# Designing an antibody Fv against a TIGR03643 family protein

The target is a TIGR03643 family protein from Pseudomonadota, possibly just one domain of it: MAKPVPRLSADEIERIIATAWDDQPPFDRVLRLHGLNPGQVVQLLKRELTPNAYKVWTARTRGKPGR

The starting Fv, with heavy (H:) and light (L:) chains each numbered sequentially and target residues left unprefixed, is: VH: EVKLVESGGGLVQPGGSLRLACATSGFSIEFFKMSWVRQPPGKALEWLGFIKISRGTDTTEYSASVKGRFTISRDNSQSSLYLQMNTLRAEDSATYYCARKGTRGEDYFDYWGQGTLVTVSA VL: DIVMTQSPSSLAVSAGEKVTMNCKSSQSVLDSKIGINNLAWYQQKPGQSPKLLIYWASDRDSGVPDRFTGSGSGTDFALTISSVQAEDLAVYYCKQSNIGTTFGGGTKLEIK

Predicted structure:
């Protein structure tokens, strides 16, 4: 079972989302800076972004899986 | 509450230099892409450049109009963004804004400062 | 660089009227890899800093009234205000961010 996303403040969520939009690879940076693994990041962004924005983010991120 | 306040504008002679500052609060500047945009009086907005973190270091890009003359930097501990302007020309006279990239999509500015006026005159 | 051309440069309408203003880019602003147009609209009221209205050509920013509608793709874009209000007095700028970042020259909207 993937770890659930921890309870986060609005400010923490905003910082995580900003980091996840950065150039590659976003998952290593999010883990290092915010302590979330890739599954938690995906879960958070799917919740927080509009469906269109999530689709765009996913398309950008797929080009660089698992580095 | 997100807030951006520019300062450092003023009167300067052609060929001179000026350093602008953008004081930020309500967010941690190190996590956000930040831009400078200017607007000559009565004229259109012009994007000047950005700074962001890429691969652990600050990365900058500039418009052709200012590349080589202007430098963007930031000091995360002071929550401040800077624009160093060298070799100033009359065409650089404008209100200068700092702006933050929005977090919920790409390449749009969700918060802007009030601007600081730079006048370059002989 | 991509040149952004806005038309008309200014217009005046009565409150309640519908307004359409245009933005044309010299090259496509469509990101073909992900299928989005990197085109935003900003409103700048007198004496104020710009405010985001529309991003990705047609997505309204949070809190933007439904009367603002963005449309278009590729090189031709429009901002429509379905029933103009007095508070809509402003200059409207389009901006592309597909190749670098470039603003249009602006369209000034006045209310008669």

Every structure and binding effect described here is a computed prediction, not a measurement.

## Round 1

H:F31 in CDR-H1 rests against R15, L33 and H34, while H:R104 in CDR-H3 touches L49 and holds E48 by a salt bridge and a hydrogen bond to its backbone. Is a variant with H:F31->W and H:R104->L worth synthesizing for tighter binding?

No, it is predicted to bind worse. The model cannot place it reliably. Leucine cannot form a salt bridge and tryptophan may crowd its site, so either mutation could be responsible.

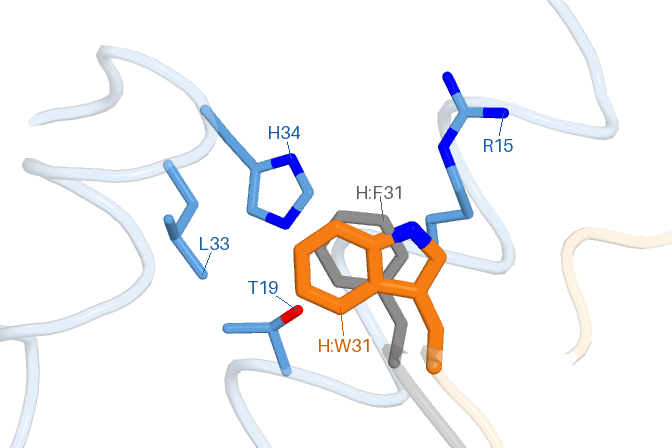
H:F31->W beside R15, T19, L33 and H34, with the old side chain gray, the new one orange and target residues blue. Throughout, dashed lines are the polar contacts of just the one model drawn; the text follows the consensus of the predictions, so the two can differ.

## Round 2

H:F32 in CDR-H1 lies against E14 and A18, and H:R104 pairs with E48. Which way do H:F32->G and H:R104->Y shift affinity?

Sharply downward, by prediction. No trustworthy pose emerges. Glycine removes a packing side chain and tyrosine removes a positive charge, so two contacts probably suffer at once.

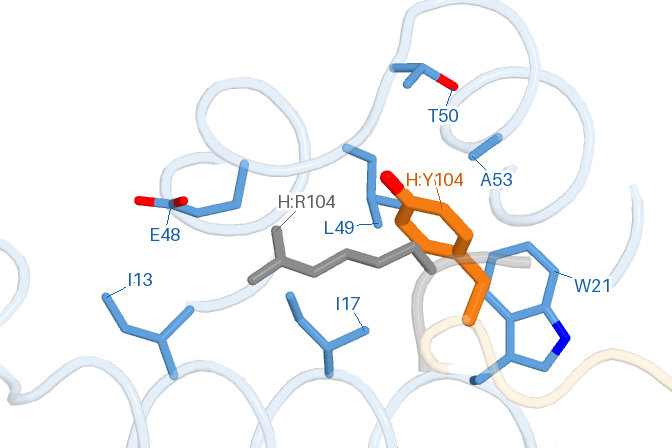
H:R104->Y with nearby I17, W21, E48 and L49.

## Round 3

L:W56 in CDR-L2 covers N52, A53 and V56 on a target helix, and H:F32 meets E14 and A18. Is there any binding penalty from H:F32->I with L:W56->Q?

Yes, a penalty is predicted. The binding geometry is uncertain, but a flexible, polar glutamine seems a poor substitute for a broad ring lying over alanine and valine.

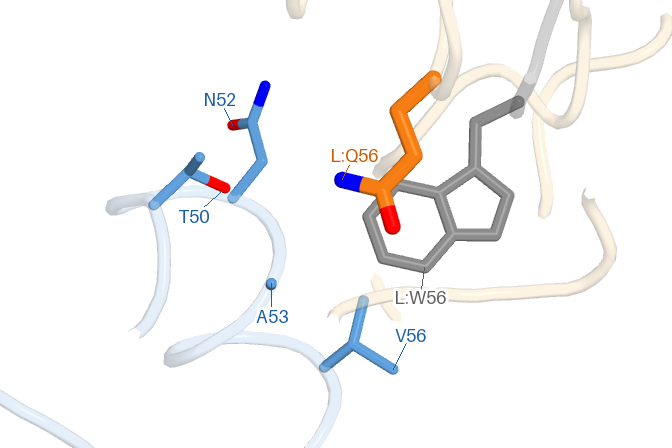
L:W56->Q near T50, N52, A53 and V56.

## Round 4

H:S28 in CDR-H1 only grazes R15. H:T103 in CDR-H3 sits against E14 and A18, and its backbone hydrogen-bonds to W21. Should H:S28->Y with H:T103->I bind worse than the parent sequence?

Yes, weaker binding is expected. Both side chains grow, which might cause crowding, but there is no dependable pose to check this against.

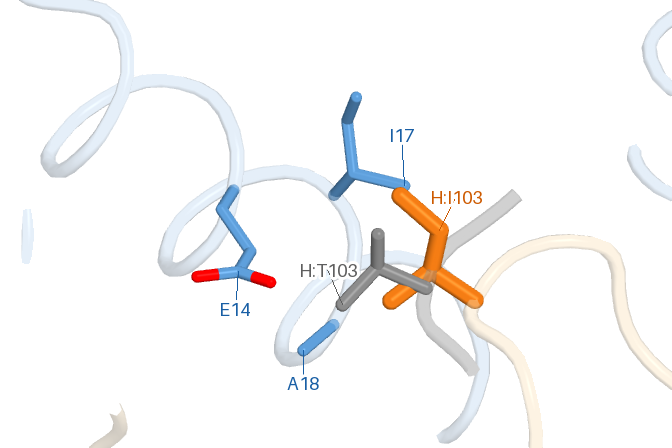
H:T103->I beside E14, I17 and A18.

## Round 5

H:T103 contacts E14, A18 and W21, and nearby H:G105 just brushes W21. Is the combination of H:T103->N and H:G105->L worth making?

No, it is predicted to bind worse. The model settles on no clear arrangement. Glycine allows backbone shapes that leucine resists, so the loop may be distorted, though the asparagine could also contribute.

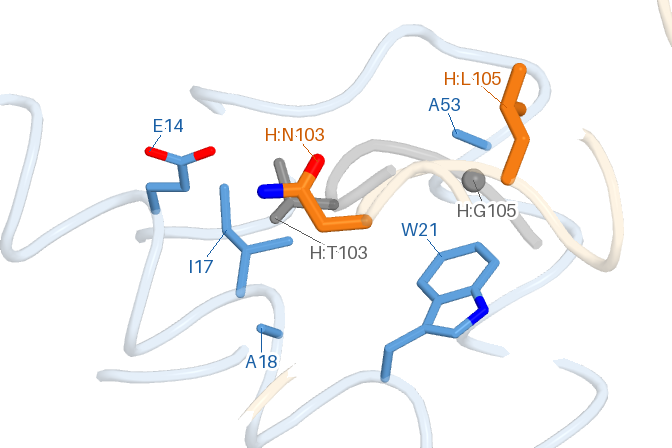
H:T103->N and H:G105->L among E14, I17, A18, W21 and A53.

## Round 6

H:K52 in CDR-H2 makes no lasting target contact, whereas H:T103 packs against E14 and A18. In which direction do H:K52->N and H:T103->Q move affinity?

Neither; predicted affinity is about unchanged. H:Q103 reaches I17 as well, but the backbone bond to W21 goes. H:N52 grazes D22, and H:K33 and H:R55 form salt bridges with that residue, while H:R104 lets go of E48. The gains and losses may cancel.

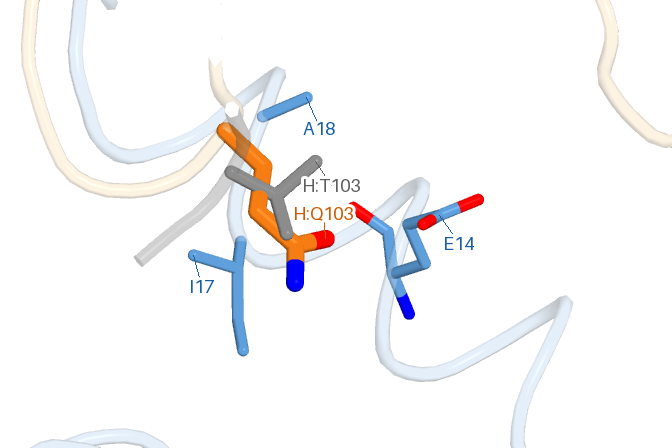
H:T103->Q against E14, I17 and A18.

## Round 7

H:T103 meets E14, A18 and W21, while H:D107, also in CDR-H3, has no stable contact. Do H:T103->V and H:D107->R carry a binding penalty?

None; the prediction is a bonus, and both mutations enter the parent sequence. Valine keeps threonine's shape and contacts, swaps a hydroxyl for a methyl and adds packing against I17. That plausibly suits this partly nonpolar patch. H:R107 lies near the like-charged R60 and H:I53 loses R29, so valine offers the easier explanation, although its effect is not isolated.

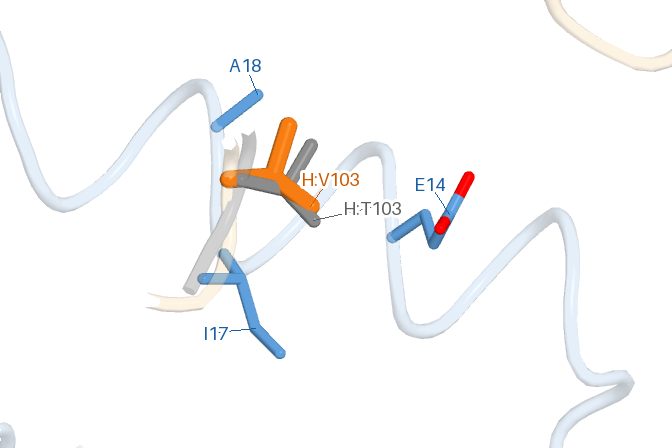
H:T103->V next to E14, I17 and A18.

## Round 8

In the new parent sequence, L:W56 rests on W21, A53 and V56, and H:K33 in CDR-H1 has no consistent partner. Should H:K33->R with L:W56->S bind less well?

Yes, it is modelled as the weaker binder. H:R33 gains a salt bridge with D22, but L:S56 loses steady contact, the pose shifts and H:R104 leaves L49. The new charge pair apparently cannot make up for the missing ring.

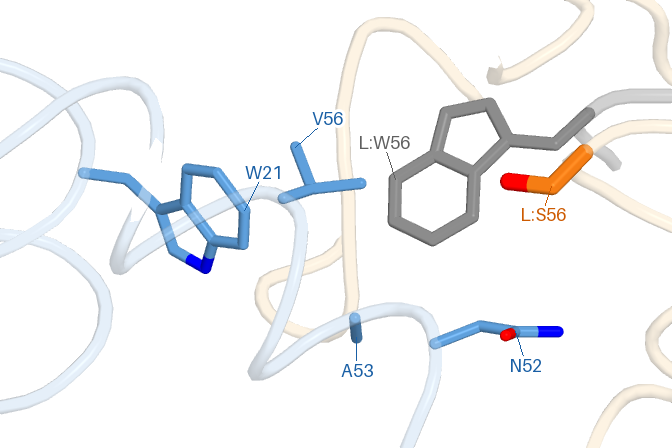
L:W56->S facing W21, N52, A53 and V56.

## Round 9

Neither H:I53 in CDR-H2 nor L:G100 in CDR-L3 now touches the target steadily. Are H:I53->Q and L:G100->L worth synthesizing together?

Yes, tighter binding is predicted, and both are carried forward. H:Q53 hydrogen-bonds to D22, which isoleucine's side chain cannot do. L:D31 gains a salt bridge with R60, although H:R55 comes near the like-charged R29. The new polar links may explain the gain. L:L100 stays off the target, so any effect it has is probably indirect.

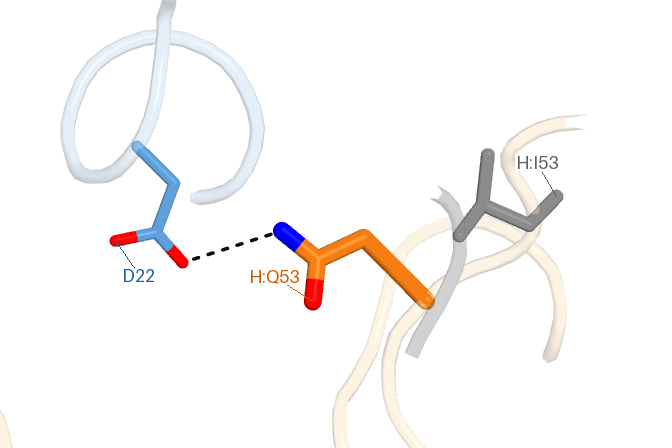
H:I53->Q beside D22.

## Round 10

H:R55 in CDR-H2 hydrogen-bonds to the backbone of D22 and lies against the positive R29. H:V103 contacts E14, A18 and W21. Where do H:R55->D and H:V103->L take affinity?

Downward, according to the model. Reversing the charge yields no salt bridge: H:D55 hardly reaches R29 and loses the bond to D22. H:L103 retains only E14, and H:E106 stops packing against R60. Leucine may fit this spot less neatly than valine, but both positions lose contacts.

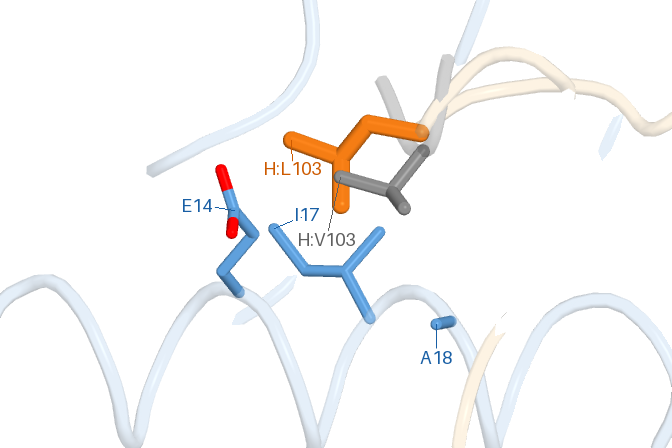
H:V103->L near E14, I17 and A18.

## Round 11

H:S54 in CDR-H2 and H:Y108 in CDR-H3 both lack steady target contacts. Does binding pay a price for H:S54->G and H:Y108->D?

Yes, the model predicts a penalty. Neither new residue engages the target, so direct contacts do not explain it. H:E106 loses its packing against R60, hinting at a change in loop shape.

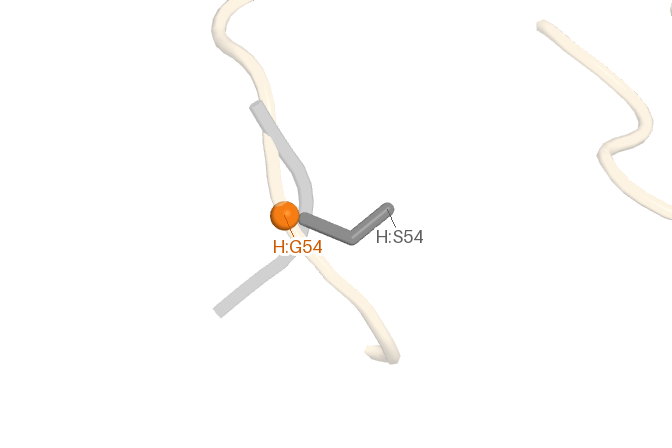
H:S54->G, with no target residue close enough to be drawn.

## Round 12

H:R104 holds E48 and L49. H:E106, in the same loop, packs against W21 and R60 and forms a salt bridge with R60, though it sits near the like-charged D22. Should H:R104->V with H:E106->I fall behind the parent sequence?

Yes, it is expected to bind worse. H:V104 finds W21 and H:I106 finds I17 and L49, but both salt bridges vanish, along with the packing of H:S28 against R15 and H:V103 against E14. Nonpolar contacts seem unable to replace the matched charges.

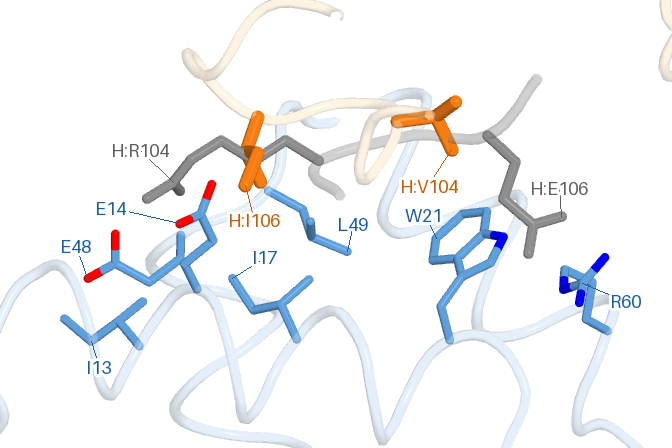
H:R104->V and H:E106->I among I17, W21, E48, L49 and R60.

## Round 13

L:I34 in CDR-L1 leans on A59 and R60, while H:Y108 has no regular partner on the target. Is H:Y108->D with L:I34->L worth making for tighter binding?

Probably not; predicted binding is about the same. L:L34 keeps both contacts, as might be expected of a similarly sized nonpolar residue, and H:D108 makes none. R60 loses its packing with H:E106 and its salt bridge with L:D31, at no evident net cost.

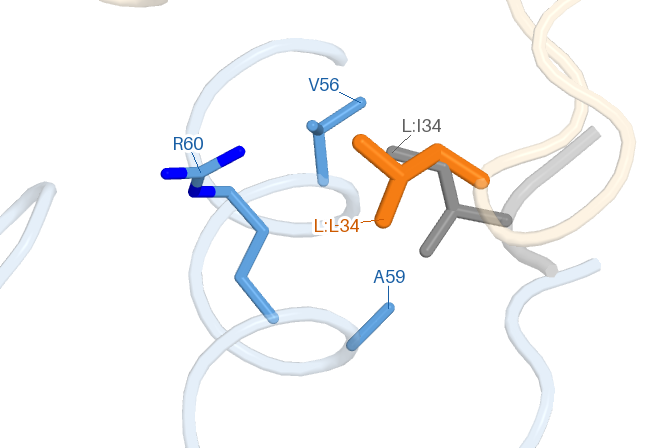
L:I34->L beside V56, A59 and R60.

## Round 14

H:G26 in CDR-H1 skims D11, and L:W56 spans W21, A53 and V56. Which way does affinity go with H:G26->H and L:W56->V?

Steeply down, in the prediction. H:H26 still only skims D11, and L:V56 merely brushes N52. H:R104 trades L49 and the backbone of E48 for I17 and the backbone of T50, and H:V103 leaves E14. Valine is probably too small to fill in for the ring, though replacing the glycine may add to the loss.

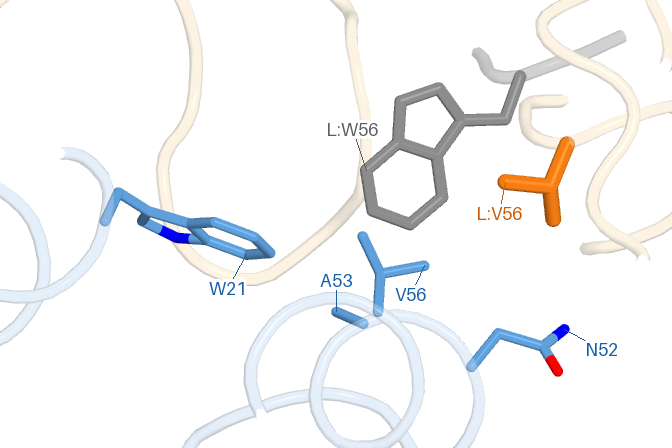
L:W56->V opposite W21, N52, A53 and V56.

## Round 15

H:G26 lies at the fringe of D11, and H:F32 presses on E14 and A18. Is there a penalty for H:G26->F with H:F32->L?

Yes, binding is computed to weaken. H:F26 finds no partner and H:L32 keeps only A18. H:Q53 also loses its bond to D22, and H:V103 its contact with A18. Both variants replacing H:G26 fare poorly, so the loop may need glycine there, but neither tests that alone.

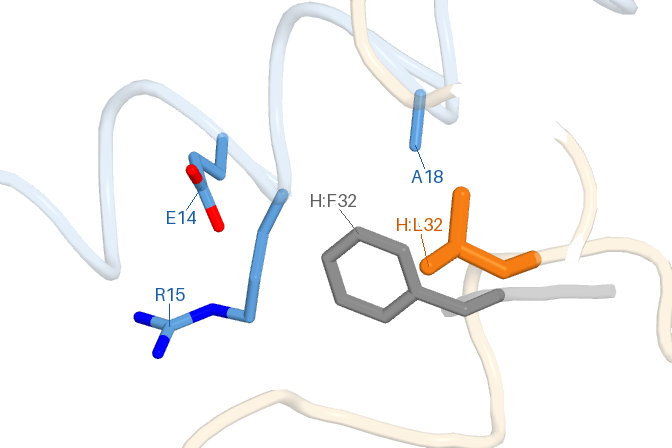
H:F32->L near E14, R15 and A18.

## Round 16

H:F27 in CDR-H1 makes glancing contact with D11, as H:G105 does with W21. Should H:F27->Y with H:G105->D bind worse than the parent sequence?

Yes, far worse by prediction. H:Y27 has no steady contact, and H:D105 only grazes W21, V56 and R60. H:Q53 switches from D22 to R29, H:K52 pairs with D22, and H:S28 leaves R15. As in round 5, losing the glycine may strain CDR-H3, and here it also puts a charge beside nonpolar residues.

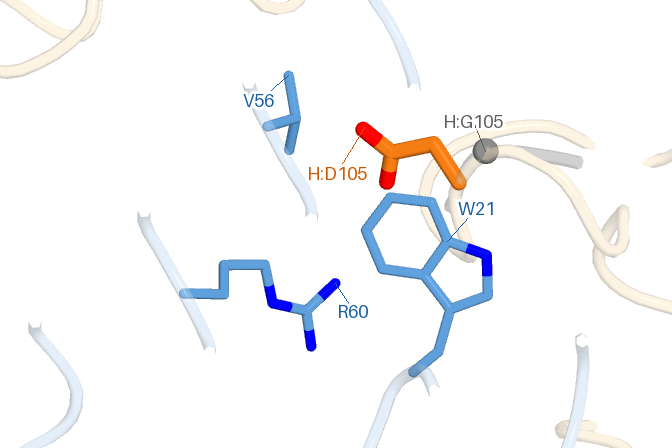
H:G105->D near W21, V56 and R60.

## Round 17

L:I34 contacts A59 and R60, and L:W56 covers W21, A53 and V56. Do L:I34->T and L:W56->Y make a variant worth synthesizing?

Probably not; modelled binding looks unchanged. L:Y56 lies across N52, A53 and V56, while L:T34 swaps its packing for a backbone hydrogen bond to K55. H:R104 gains a salt bridge with E14 but loses its bond to the backbone of E48. Of the replacements tried for L:W56, only tyrosine appears in a variant that holds level, suggesting that an aromatic face is what matters.

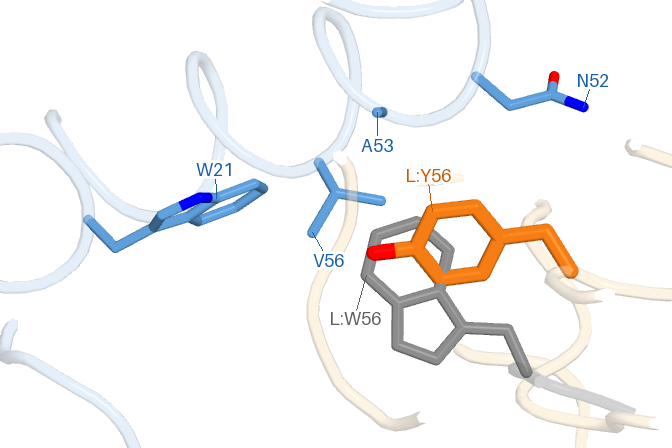
L:W56->Y alongside W21, N52, A53 and V56.

## Round 18

H:F32 sits against E14 and A18, and L:I34 against A59 and R60. In which direction do H:F32->I and L:I34->L shift affinity?

Upward, the model predicts, and both join the parent sequence. L:L34 keeps its contacts, while H:I32 only brushes A18. H:R104 gains a salt bridge with E14 and packing against I17, although H:Q53 loses D22 and H:V103 loses A18. The smaller residue may let CDR-H3 settle differently. Still, H:F32->I appears in a weaker variant in round 3 and L:I34->L in a neutral one in round 13, so the benefit may depend on context.

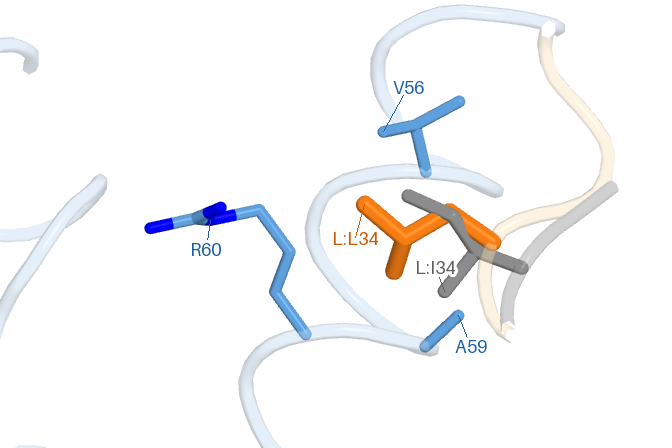
L:I34->L against V56, A59 and R60.

## What the target wants from a binder

The best design comes from round 18 and carries H:F32->I, H:I53->Q, H:T103->V, H:D107->R, L:I34->L and L:G100->L. It is predicted to bind far better than the starting Fv, with moderate confidence in its modelled interface.

Its sequence is: VH: EVKLVESGGGLVQPGGSLRLACATSGFSIEFIKMSWVRQPPGKALEWLGFIKQSRGTDTTEYSASVKGRFTISRDNSQSSLYLQMNTLRAEDSATYYCARKGVRGERYFDYWGQGTLVTVSA VL: DIVMTQSPSSLAVSAGEKVTMNCKSSQSVLDSKLGINNLAWYQQKPGQSPKLLIYWASDRDSGVPDRFTGSGSGTDFALTISSVQAEDLAVYYCKQSNILTTFGGGTKLEIK

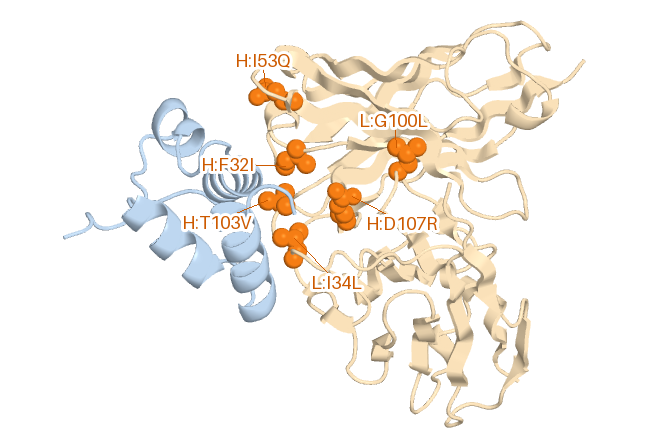
The final complex, with the target pale blue, the binder pale orange and side chains that differ from the start shown as orange spheres.

The predictions favor a CDR-H3 that matches the target's charges: H:R100 pairs with E14, H:R104 with E14 and E48, and H:E106 with R60. The last two also pack, H:R104 against I17 and L49 and H:E106 against W21. A compact valine suits H:103, against E14 and I17, although a variant with glutamine there also holds its ground.

On the light chain, the models favor an aromatic residue at L:56 over W21, A53 and V56. Aliphatic side chains at L:34 and L:36 cover A59, R60 and V56, and L:D59 hydrogen-bonds to N52. In CDR-H1, H:F31 rests on R15 and H34, and H:S28 bonds to D11 and R15, while H:32 can do without its ring.

The predictions argue against uncharged replacements for H:R104, small or non-aromatic residues at L:56, and replacing the glycines at H:26 and H:105. Because every mutation is tested alongside another, these preferences are inferences from paired changes.